Substitutions in a minibinder against auxin-induced protein X15

The target is auxin-induced protein X15 from Mesangiospermae, or possibly one domain of it: MPKKVELDQSRRRAPKGHFVVYVGSRMTRFVVPTSYLKNPVFQQLLEKAADEYGYDSHNRIVLPCDESTFQRLTTFLAKHT

The starting design is a 94-residue minibinder: SMEEFLKKLSKKMQKLFNKIVKVVKKLVPSKKKAKKVIEIFRKAFAKKFEHGQVDILKIAGGMKEVRKAMGKPNPKLMQKLEDLVQKLENEIQN

Backbone model:
Amino acid sequence: MPKKVELDQSRRRAPKGHFVVYVGSRMTRFVVPTSYLKNPVFQQLLEKAADEYGYDSHNRIVLPCDESTFQRLTTFLAKHT
Amino acid sequence: SMEEFLKKLSKKMQKLFNKIVKVVKKLVPSKKKAKKVIEIFRKAFAKKFEHGQVDILKIAGGMKEVRKAMGKPNPKLMQKLEDLVQKLENEIQN
């Protein structure tokens, strides 16, 4: 399962082999393993984000999907990767 | 610059990036557009050496630009590009 991490000043970056995305209207922070980049649905989400928000000079990755949809995807990926 | 970027890569990483370049040139018939896409990927990976992290969103932007610039659908070669890009990312992140 991807680690859902509340904002903490001592935990500002993801562990090696992981990256951070923000999801939903609440901009919930998720720490996601880079192995998920192999999944075509996850790739499509990132491409959609790049299309909707651009891919130059961004501070953070915002995914265009709601939190519940994202959690279903990551639960699936955690069981199948 | 490309030469400066390549110097920062291990030999294994250089081989991976060179394979990415070759596959992009095969997927994208326009030489001008292929150069543009290759530069997008270079910048995405170069961010590791500037800011400590590969620019994953810019990589996704590069993949989208390949899809837009392709002459014909080529799912096998497109999958190879995706695999190579992911492999280089893993090598650079570690």

All structures and effects on binding described here come from computational prediction, and none is a laboratory measurement.

Trial 1. L57W and Q93Y are made in the starting design, the first baseline, and predicted binding is greatly reduced. Binder Leu57, on helix 4, sits among target Ala49, Ala50, Tyr55, His58 and Ile61, while Gln93 on helix 5 only grazes target Thr34. The variant cannot be placed reliably on the target. Tryptophan may be too bulky for the leucine's site, although neither substitution is tested alone.

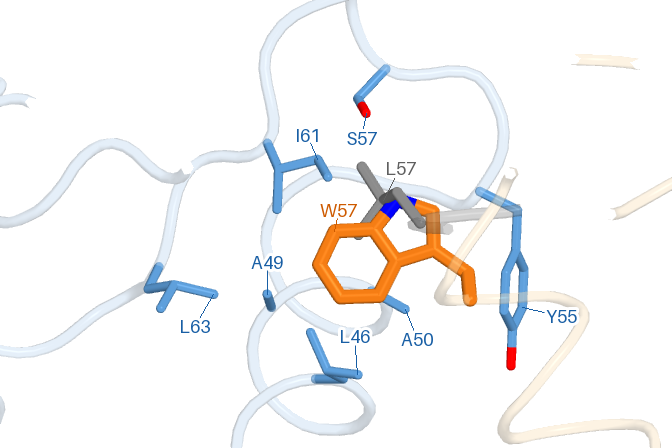
L57W, with the old side chain in gray, the new one in orange and target residues, including Ala50, Tyr55 and Ile61, in blue. Throughout, dashed lines are the polar contacts of just the one model drawn; the text follows the consensus of the predictions, so the two can differ.

Trial 2. With K47L and A60L, the design is predicted to bind far worse. Binder Lys47 on helix 3 makes marginal contact with target His58, and Ala60 on helix 4 rests against target Leu46 and Glu47. No dependable complex emerges, so crowding at the alanine's position is only a possible explanation.

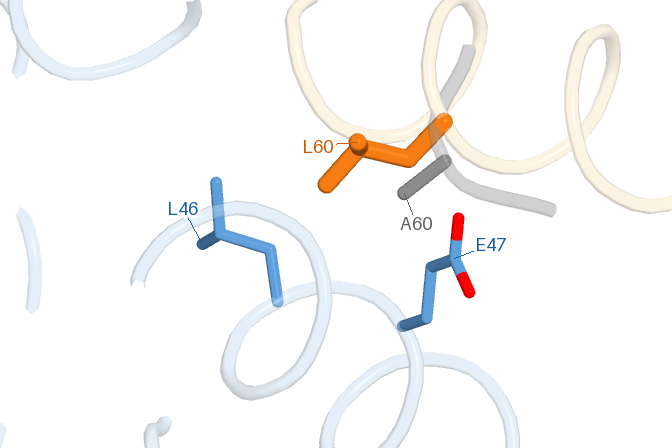
A60L beside target Leu46 and Glu47.

Trial 3. M63L and E89N together improve predicted binding. On helix 4, binder residue 63 trades a light contact with target Glu47 for light contacts with Leu37 and Gln43. On helix 5, Asn89 brushes target Thr34 as well as the Leu37 that glutamate reached. The binder also repositions, bringing its Asp55 close to target Asp56. These contacts do not clearly explain the gain. Both substitutions enter the baseline.

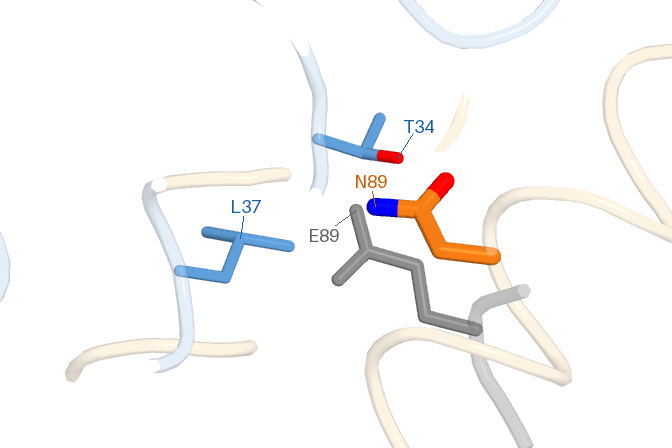
E89N with target Thr34 and Leu37.

Trial 4. D55N, in the loop before helix 4, is predicted to strengthen binding greatly. Binder Asp55 holds a negative charge near the similarly charged target Asp56. Asparagine is about the same size but is neutral and can donate hydrogen bonds, and here it bonds to target Asp56 and the backbone of Tyr55. Exchanging repulsion for attraction probably explains the gain, though binder Phe49 also picks up contacts with target Asn59, Arg60 and Ile61. D55N is carried forward.

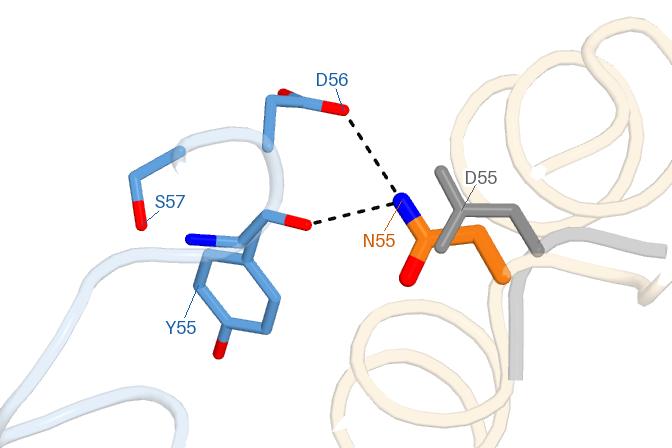
D55N next to target Tyr55, Asp56 and Ser57.

Trial 5. Combining L57P and A60L, both on helix 4, gives much lower predicted affinity. In the baseline, binder Leu57 meets target Leu46, Tyr55 and Ile61, and binder Ala60 also lies against Leu46. The variant has no trustworthy bound arrangement. Proline offers less hydrophobic reach and constrains the backbone, while leucine may overfill position 60, so either could be responsible.

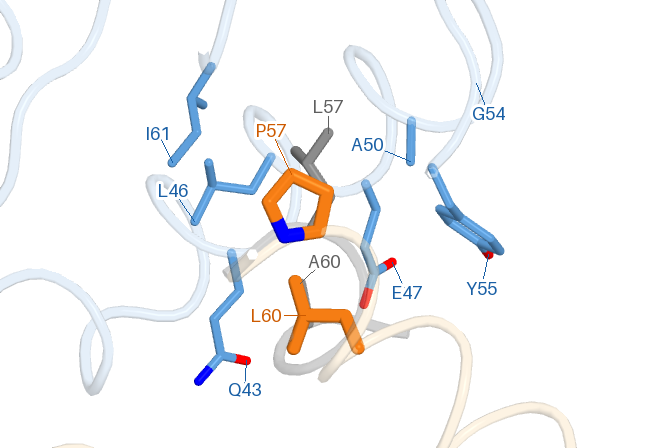
L57P and A60L among target residues including Leu46, Glu47, Tyr55 and Ile61.

Trial 6. After K47S and N89V, predicted binding is stronger. Binder Asn89 leans on target Leu37, whereas valine covers both Leu37 and Thr34, plausibly a better match for their nonpolar surfaces. Binder Ser47 lightly touches target His58, where the lysine had no persistent partner. Elsewhere, binder His51 gains a hydrogen bond to target His58, and binder Phe49 loses its recent contacts. The credit cannot be divided, and both substitutions join the baseline.

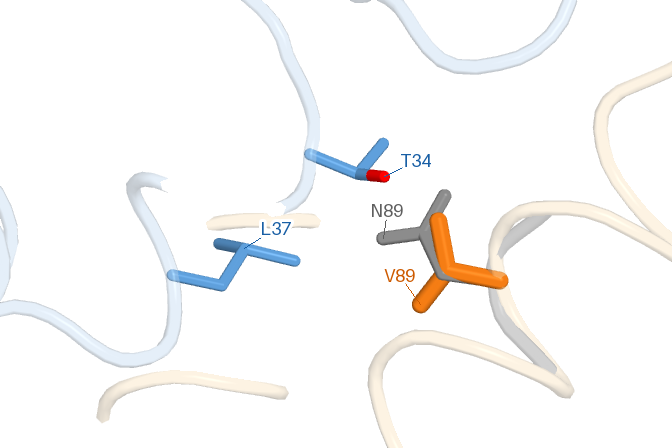
N89V alongside target Thr34 and Leu37.

Trial 7. The variant carrying Q86Y and N94D is predicted to bind much worse. Binder Gln86, on helix 5, hydrogen-bonds to target Thr34 and Lys38; tyrosine loses these bonds and lies against target Leu37 and Gln43. At the binder's C-terminus, Asp94 lacks the bond that asparagine makes to the backbone of target Lys16. The binder moves, and its Asn55 lets go of the target Tyr55 backbone. The large ring may force this rearrangement, but its effect is not isolated.

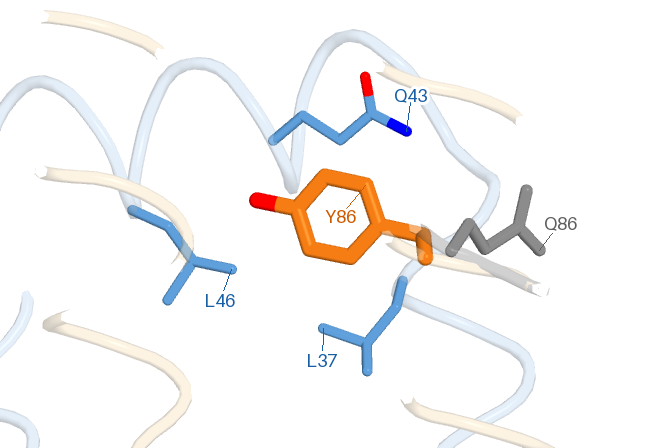
Q86Y near target Leu37, Gln43 and Leu46, with the old binder superimposed on the new pose.

Trial 8. L63S with N94E sharply reduces predicted binding. Binder Ser63 gives up leucine's slight contacts with target Leu37 and Gln43, and binder Glu94 stays against target Lys16 without the backbone hydrogen bond. Binder His51 also switches from target His58 to Asn59. Leu63 has so little contact with the target that any contribution may lie in supporting the binder's own fold.

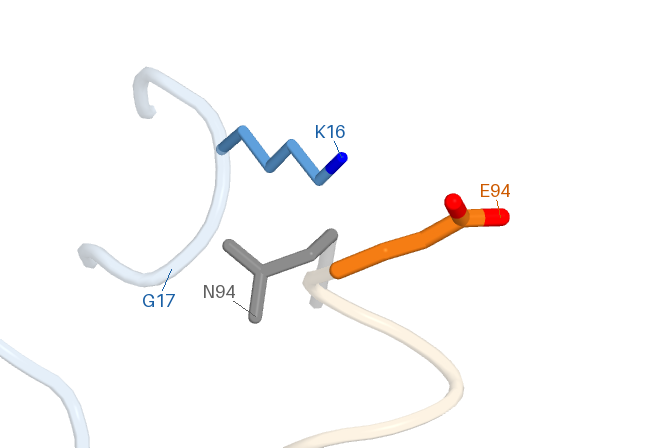
N94E by target Lys16 and Gly17, with the old binder overlaid on the new pose.

Trial 9. E82L, on helix 5, leaves predicted binding essentially unchanged. Leucine keeps glutamate's contact with target Lys38 but cannot hydrogen-bond to target Gln43, while binder Arg67 gains a salt bridge to target Glu47. The lost bond therefore seems dispensable or compensated. The baseline keeps Glu82.

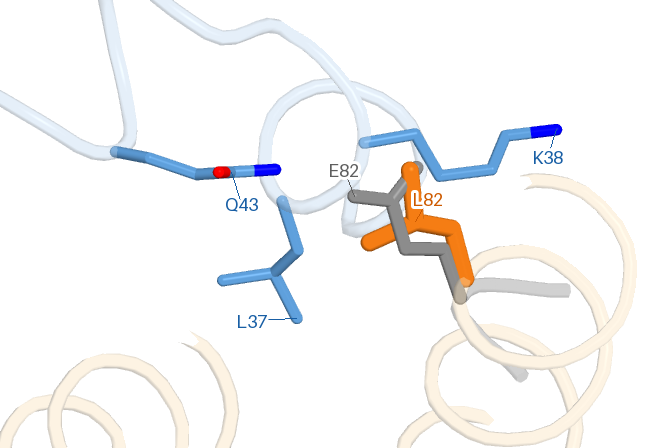
E82L with target Leu37, Lys38 and Gln43.

Trial 10. I56L and E82F are predicted to weaken binding severely. On helix 4, Leu56 contacts the same hydrophobic target residues as isoleucine: Phe19, Leu37, Leu46 and Ile61. Binder Phe82 rests on target Gln43, without glutamate's hydrogen bond or its contact with target Lys38. The binder settles differently, and its His51 and Asn55 lose their bonds to target His58 and Tyr55. Altered branching at 56 or aromatic bulk at 82 could be the cause.

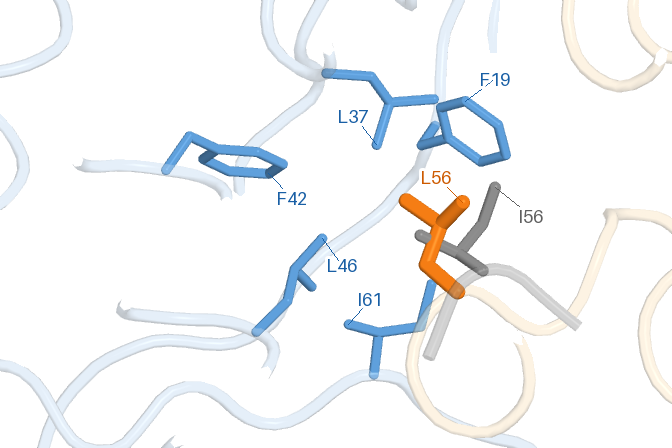
I56L amid target Phe19, Leu37, Phe42, Leu46 and Ile61.

Trial 11. With A60Y and N94D, predicted affinity is lower. Binder Tyr60 extends beyond alanine's contact with target Leu46 to reach Gln43 and hydrogen-bond to Glu47. Meanwhile, binder Leu57 loses target Ala50, binder Glu82 loses its bond to target Gln43, and residue 94 no longer bonds to target Lys16. A larger side chain may add contacts locally while disturbing its neighbors, though the aspartate could also contribute.

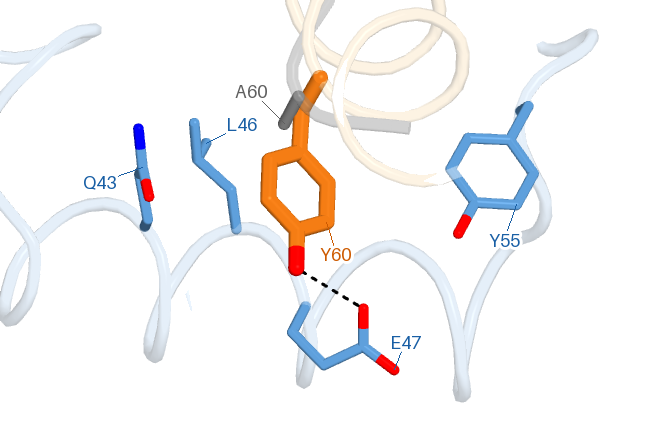
A60Y facing target Gln43, Leu46, Glu47 and Tyr55.

Trial 12. K58E and R67E reverse two charges on helix 4, and predicted binding is far weaker. Binder Lys58 forms a salt bridge with target Asp56; glutamate loses it and lies against target Tyr55. Binder residue 67 only skims target Gln43 in either form. Since this face of the target carries Asp56 and Glu47, added negative charge is a likely cause.

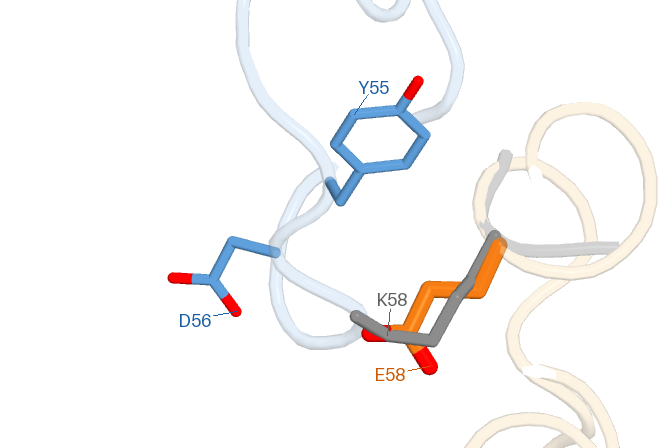
K58E beside target Tyr55 and Asp56.

Trial 13. N94M has no appreciable effect on predicted affinity. Methionine stays against target Lys16 without asparagine's hydrogen bond, and binder Gln93 gains a bond to the backbone of target His18. Losing the Lys16 bond is thus unlikely by itself to explain trials 7, 8 and 11. The baseline retains Asn94.

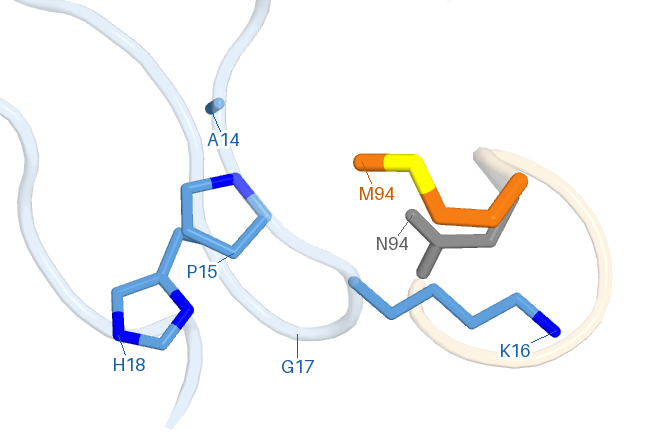
N94M along the target segment from Ala14 to His18.

Trial 14. With Q79R, on helix 5, predicted binding stays about the same. Glutamine has only a glancing contact with target Lys38, and arginine finds no lasting partner, which suggests a peripheral position. The substitution is not kept.

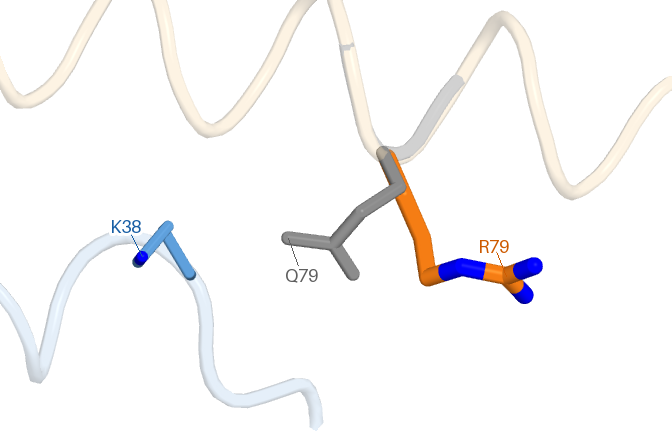
Q79R and target Lys38.

Trial 15. N74D leaves predicted binding effectively unchanged. Neither asparagine nor aspartate in this binder loop engages the target consistently, so the new charge is probably too remote to matter. The baseline stands.

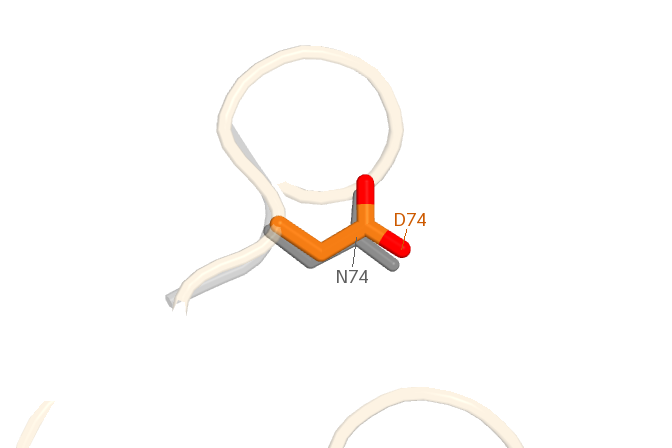
N74D, with no target residue near enough to be drawn.

Trial 16. The Q86E variant is predicted to bind about as well as the baseline. Glutamate preserves glutamine's shape and its hydrogen bond to target Thr34, bonds to the backbone of target Ser35, and engages target Lys38 through a salt bridge. The cost of partly burying a charge may offset these attractions. Gln86 remains in the baseline.

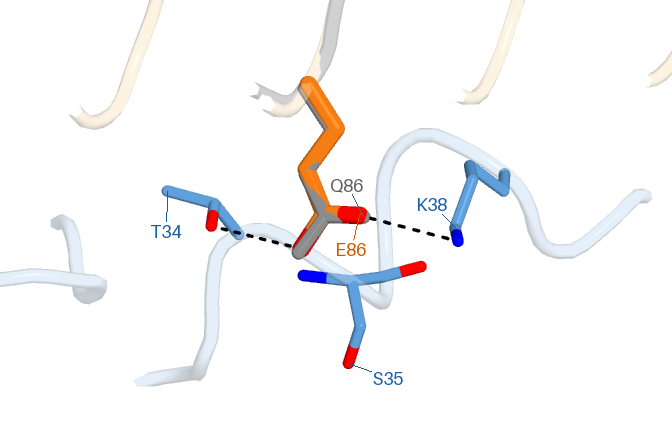
Q86E next to target Thr34, Ser35 and Lys38.

Trial 17. H51Y and Q86L reduce predicted binding. On helix 3, Tyr51 still touches target His58 but lacks histidine's hydrogen bond. Binder Leu86 contacts target Thr34, Ser35, Leu37 and Lys38, yet cannot make glutamine's hydrogen bonds, and binder Val89 loses target Leu37. Lost polar pairing at either substituted site may account for the decline.

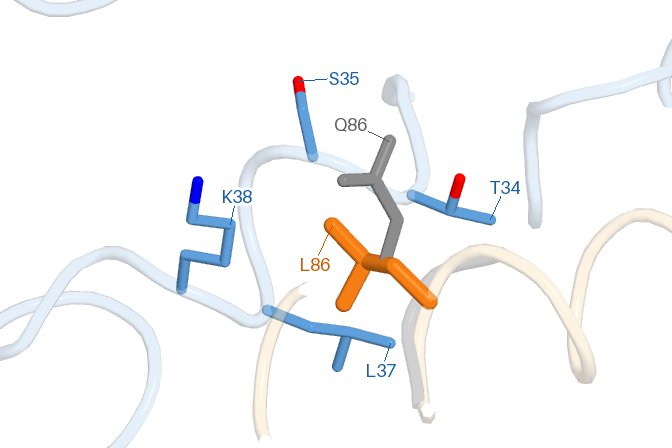
Q86L among target Thr34, Ser35, Leu37 and Lys38.

Trial 18. After Q79S, predicted affinity is about the same. Serine drops the faint contact with target Lys38. As with arginine, the result suggests that binder position 79 contributes little, and the baseline is retained.

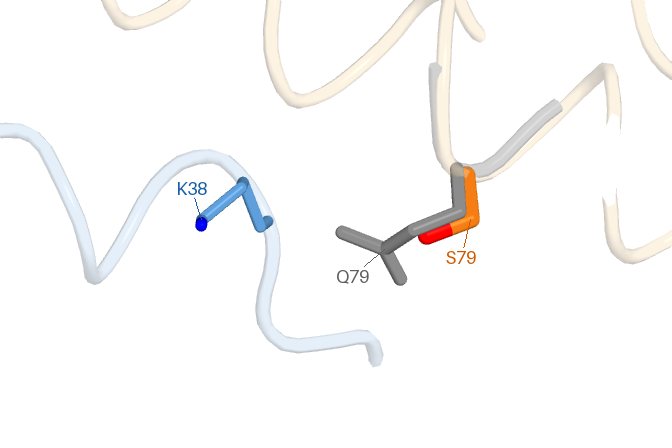
Q79S shown with target Lys38.

The best design overall is that of trial 6, which differs from the start by K47S, D55N, M63L and E89V and is predicted to bind far better.

Its sequence is: SMEEFLKKLSKKMQKLFNKIVKVVKKLVPSKKKAKKVIEIFRKAFASKFEHGQVNILKIAGGLKEVRKAMGKPNPKLMQKLEDLVQKLVNEIQN

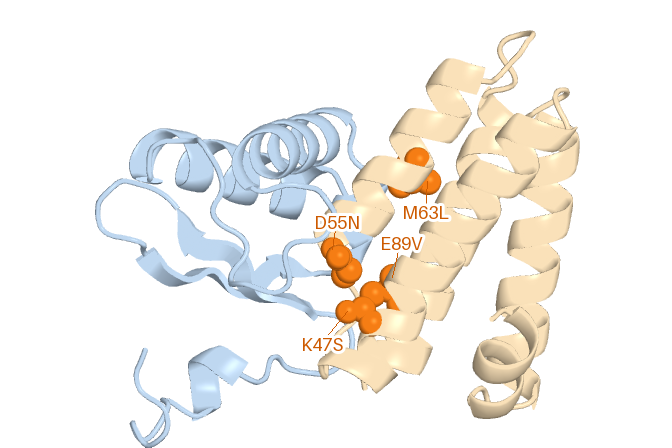
The whole final complex, with the target in pale blue, the binder in pale orange and side chains that differ from the start as orange spheres.

Against this target, the predictions favor a hydrophobic center with polar partners around it. Binder Ile56 and Leu57 cover the target patch formed by Phe19, Leu37, Leu46, Ala50 and Ile61. Beside them, the binder's small Ala60 meets target Leu46, and its Val89 meets target Thr34 and Leu37.

The clearest preference is near target Asp56, where neutral asparagine at binder position 55 is strongly favored over aspartate, and binder Lys58 supplies an opposite charge. Position 86 appears to suit glutamine or glutamate, either of which pairs with target Thr34 and Lys38. Binder Asn90 and Asp83 also engage those residues, respectively, and binder His51 hydrogen-bonds to target His58. Positions 74 and 79 tolerate the substitutions tried, as 82 does leucine and 94 methionine.

The predictions argue against acidic side chains facing target Asp56. They also disfavor designs with tryptophan or proline at 57, larger residues at 60, leucine at 56, serine at 63, aromatic rings at 82 or 86, tyrosine at 51, leucine at 86, or acidic residues at 67 or 94. These latter cautions all rest on paired substitutions, so each is less certain on its own.